Changing a minibinder against a streptococcal RelE/StbE toxin

The target was an addiction module toxin of the RelE/StbE family from Streptococcus.

Target sequence: MDYKVRFTEQARQDLDDIFIYYSTEFSENIAKKVITRLQQTSNLLMFSPEGGINFDHKIGYSLYQGNSLRMIVSKQYLLFYLIHEKEVHILRIINSRTDYLNQLDHLFQHIQD

Starting binder sequence: SEDELRRLHRAYNRLLDLIEDKYEAEVRRNGEDSPRAKELEALADRLVAEFEQALRDGDYDAAAEIARRYEELVRQ

All structures, and every judgment that a change strengthened, weakened or preserved binding, were computed rather than measured.

1. When Y12Q and R56D were made in the starting binder, predicted binding went down sharply. Binder Y12 had rested against target L44, and binder R56 against target F47, but the variant could not be placed reliably on the target. Shorter polar side chains probably covered these hydrophobic residues poorly, although the two effects could not be separated.

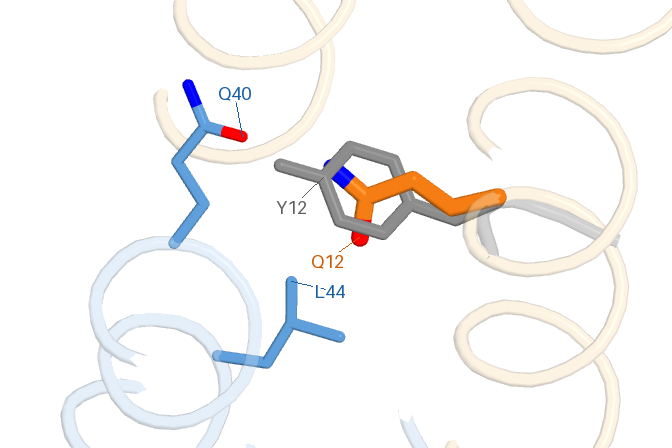
Y12Q overlaid on the earlier pose near target Q40 and L44, with the old side chain gray, the new one orange and target residues blue. These views use one predicted model apiece and draw its polar contacts as dashes; some don't hold up in repeat predictions, and the text doesn't count them.

2. Engineered into the running best, still the starting design, E32M and E41K greatly loosened modelled binding. Binder E32, in a loop, had only grazed target N29, whereas E41 on helix 2 had formed a salt bridge with target K33. No dependable pose emerged. Facing one lysine with another was the likelier cause, though neither change was tested alone.

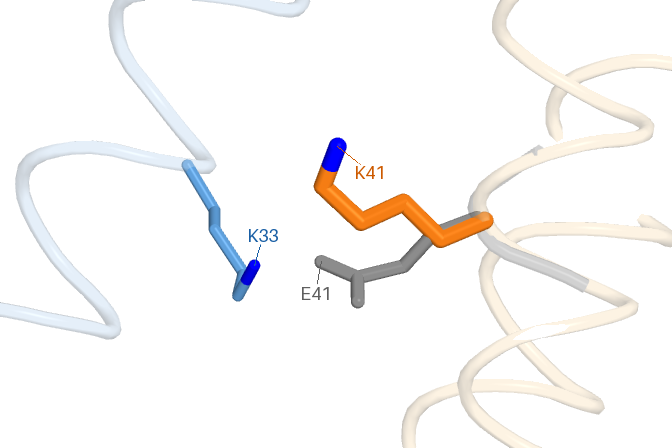
E41K overlaid on the earlier pose beside target K33.

3. The predicted effect of R6H with Y12S was strongly unfavorable. Binder R6 had just brushed target G51, G52 and I53, and the variant's placement was uncertain. Both variants lacking the binder's Y12 ring had now fared badly, suggesting that its contact with target L44 mattered, though each carried a second change.

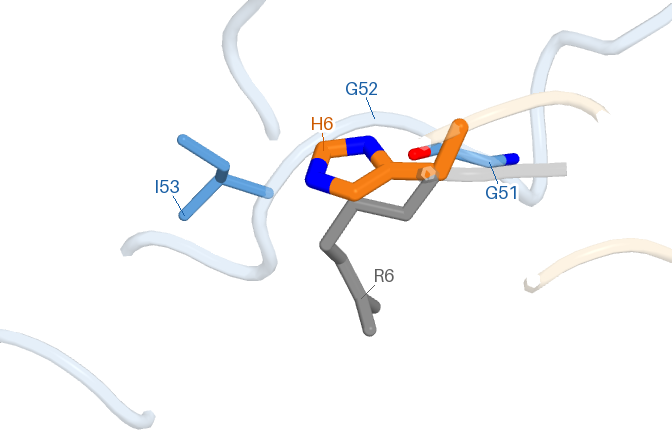
R6H beside target G51, G52 and I53.

4. With R56E alone, predicted binding fell steeply. The binder's arginine had lain against target F47, where its long chain and flat, positive guanidinium group suited an aromatic ring. Glutamate is shorter and negative, so it presumably made a poor partner, but there was no trustworthy pose to inspect.

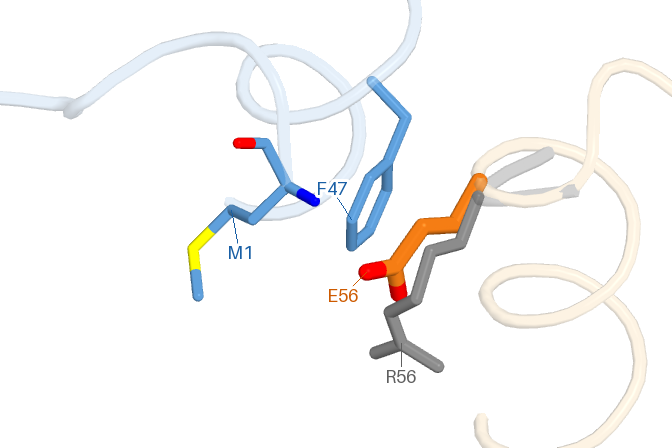
R56E overlaid on the earlier pose near target M1 and F47.

5. Introducing R56K and E71D greatly weakened computed binding. Lysine kept the positive charge beside target F47, and binder E71, on helix 3, had made no lasting target contact. Both changes looked conservative, yet the complex could no longer be modelled with confidence.

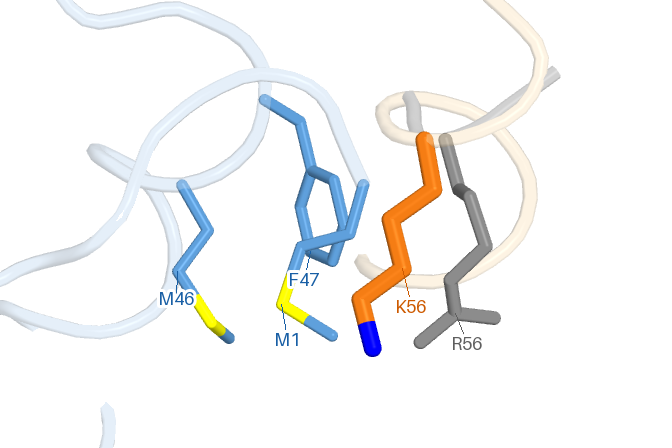
R56K from the double variant, overlaid on the earlier pose near target M1, M46 and F47.

6. On its own, R56K was also predicted to be strongly unfavorable. Again no reliable pose was found, so E71D was not needed to explain the previous loss. Positive charge alone seemed insufficient beside target F47, perhaps because lysine lacks arginine's broad, flat end.

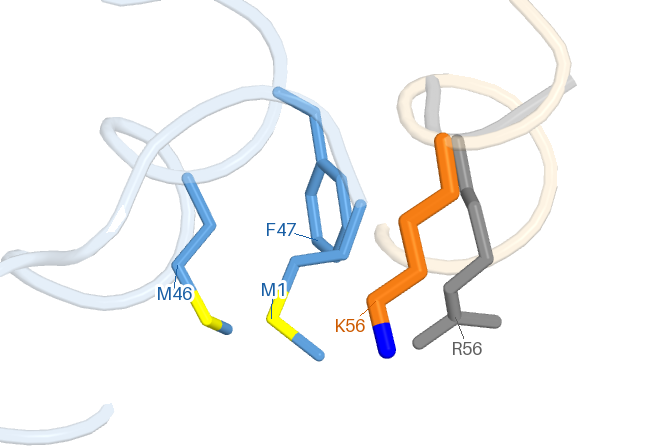
R56K alone, overlaid on the earlier pose near target M1, M46 and F47.

7. When L55E was made, expected binding dropped sharply. Binder L55, on helix 2, had also leaned on target F47. The variant had no well-defined placement, plausibly because burying a carboxylate against a hydrophobic surface strips away its water without offering a partner. The starting design remained the running best.

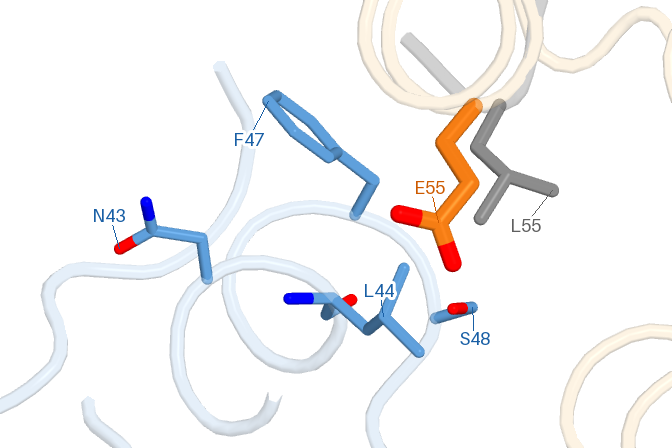
L55E overlaid on the earlier pose near target N43, L44, F47 and S48.

8. Engineered into the running best, N13D greatly tightened predicted binding. On binder helix 1, N13 had hydrogen-bonded to the backbone of target V73. Aspartate instead bonded to the backbone of target K75, nestled against S74 and formed a salt bridge with R37, while keeping a backbone hydrogen bond to that arginine. Binder H9 also gained contact with target I72. Adding a complementary charge at almost the same size apparently outweighed the loss of a salt bridge between binder D21 and target K75. N13D was carried forward.

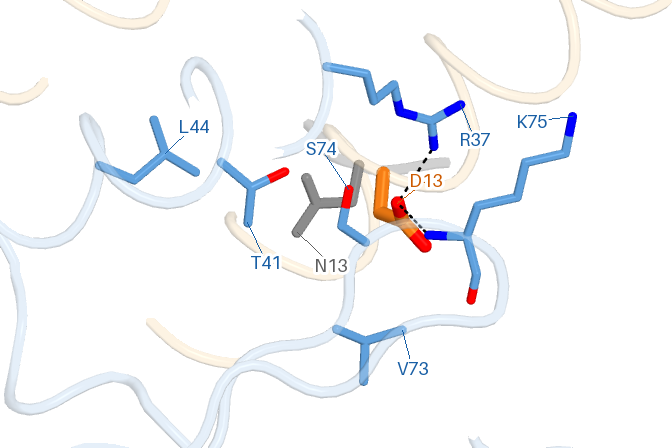
N13D among target R37, V73, S74 and K75.

9. The computed effect of R6N on the new running best was essentially null. Where arginine had skimmed the target, asparagine hydrogen-bonded to the backbone of target G51, and binder L5 picked up contact with target E50. The new bond may have merely replaced one with water. The change was not kept.

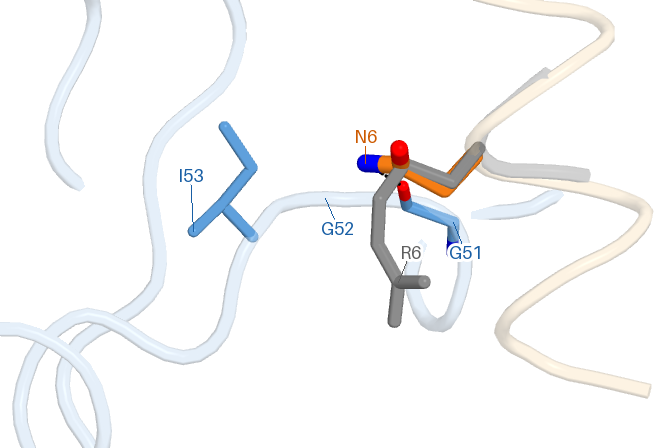
R6N beside target G51, G52 and I53.

10. When R56K was made alongside the retained D13, predicted binding again went down sharply. In this background, binder R56 both touched target F47 and formed a salt bridge with target D2. Lysine kept the ring contact but lost the bridge, and binder D17 lost its pairing with target R37. Arginine's reach and shape seemed to let it serve both partners.

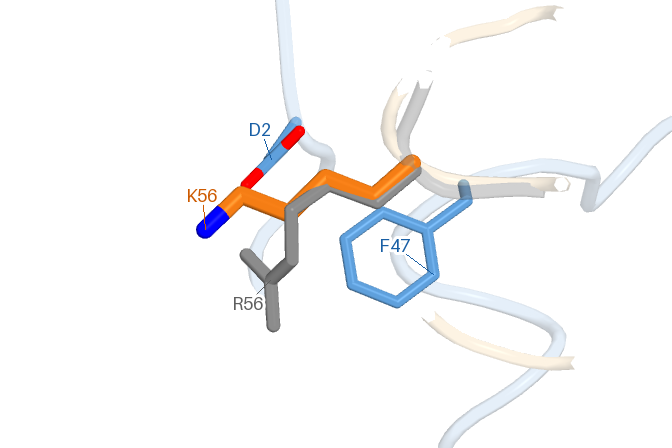
R56K near target D2 and F47.

11. Built into the running best, E20T loosened modelled binding considerably. Binder E20 had lain along target R37 and formed salt bridges with both R37 and K75, whereas the short, neutral threonine scarcely reached K75. The pose shifted, costing binder D13 its bonds to target R37 and binder H9 its contact with target I72. New links from binder E32 to target N29 and binder D45 to target R37 evidently did not compensate.

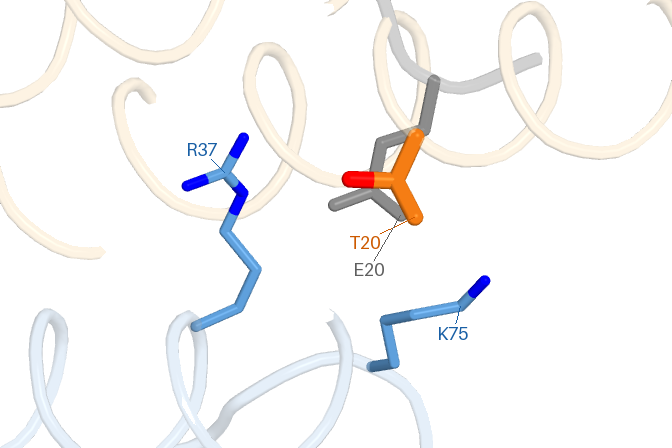
E20T near target R37 and K75.

12. The prediction for H9S was strongly unfavorable. Binder H9 had sat among target L44, S48, G51 and I72, with a hydrogen bond to S48. Serine can also hydrogen-bond, but was probably too small to fill that space, and no convincing bound arrangement emerged.

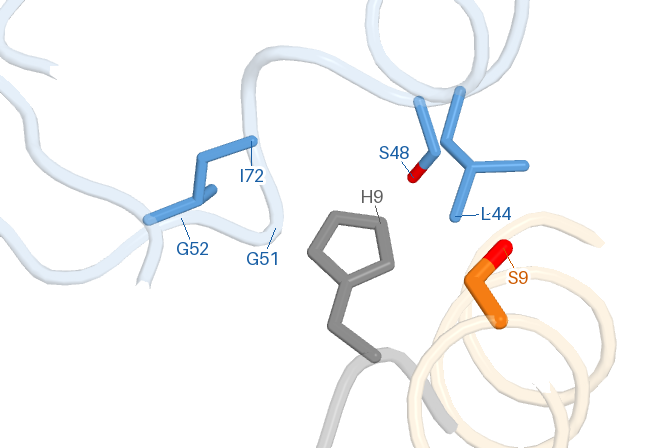
H9S among target L44, S48, G51 and I72.

13. With R6L and E20T together, predicted binding fell far below that of the running best. Binder L6 settled against target I53, and T20 hydrogen-bonded to target R37. Binder D21 and E32 also gained links to target K75 and N29, respectively. The salt bridges from position 20 were missing, as with E20T alone, and their loss was the likeliest explanation.

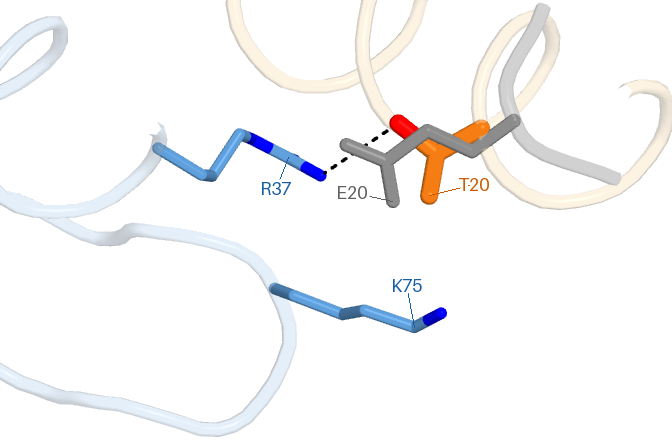
E20T from the double variant, near target R37 and K75.

14. Added to the running best, R6Q and A67V roughly preserved computed binding. Binder Q6 lay against target G51, G52 and I53 and hydrogen-bonded to the backbones of target E50 and G52, while position 67 on helix 3 stayed out of the interface. Binder E52 gained contact with target L44. However, binder L5 and H9 lost their packing against target S48, and binder E2 came near the like-charged target E50. Gains and losses may have cancelled, and neither change was kept.

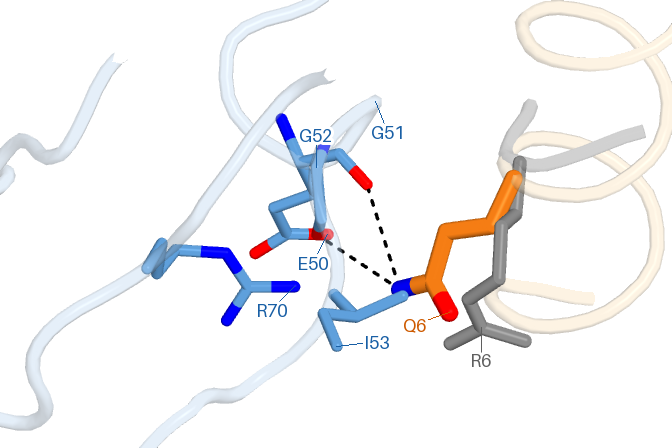
R6Q near target E50, G51, G52 and I53.

15. The expected effect of R56F was strongly unfavorable. Phenylalanine might in principle have stacked on target F47, but could not replace the salt bridge to target D2, and the variant lacked a credible pose. A flat side chain without charge seemed no more adequate than lysine's charge without flatness.

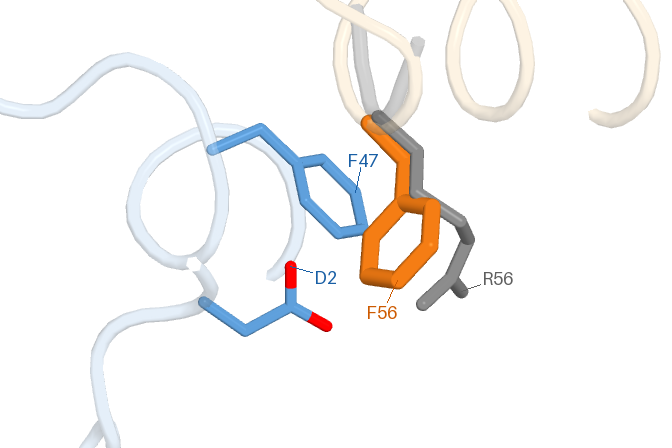
R56F overlaid on the earlier pose near target D2 and F47.

16. When D17T and E24D were made, predicted binding went up. Binder position 17 exchanged its salt bridge with target R37 for a hydrogen bond and gained packing against target K75. Binder E24 had only grazed that lysine, and D24 made no steady contact. Binder H9 lost contact with target L44. With binder D13 and E20 already pairing with target R37, threonine's packing may have been worth more than another charge, but neither change was isolated. Both were carried forward.

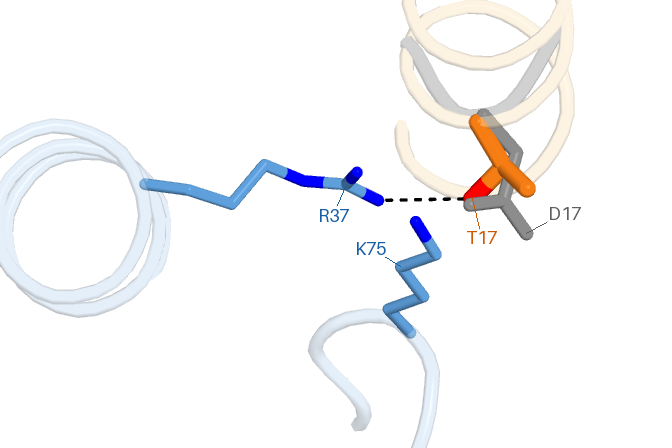
D17T near target R37 and K75.

The best design overall carried N13D, D17T and E24D. It had a confidently modelled interface and was predicted to bind far better than the starting binder.

Final binder sequence: SEDELRRLHRAYDRLLTLIEDKYDAEVRRNGEDSPRAKELEALADRLVAEFEQALRDGDYDAAAEIARRYEELVRQ

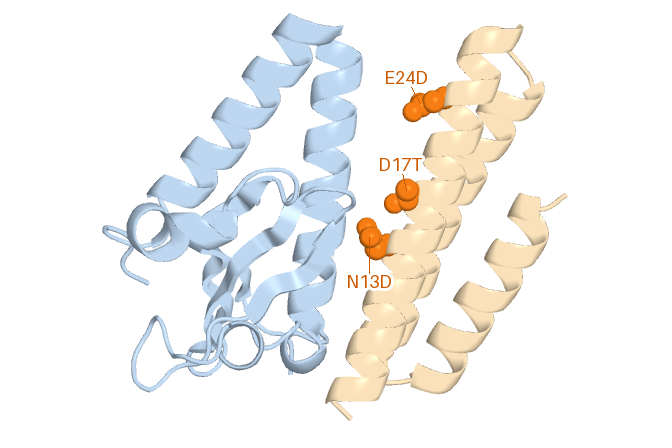
The final complex, with the target pale blue, the binder pale orange and the side chains changed by N13D, D17T and E24D as orange spheres.

Against this target, the predictions favored acidic side chains at binder positions 13 and 20, facing target R37 and K75, with threonine accepted between them at 17. They favored histidine over serine at binder position 9, beside target S48, G51 and I72. Over target L44 and F47 they favored substantial cover from binder L55 and probably Y12, together with R56, which also reached target D2 and outperformed every replacement tried. An acid at binder position 41, opposite target K33, appeared useful on less direct evidence.

The predictions disfavored shortening and neutralizing binder E20, placing acids against target F47, and treating lysine as equivalent to arginine at binder position 56. Extra contacts from binder position 6 brought no clear predicted gain.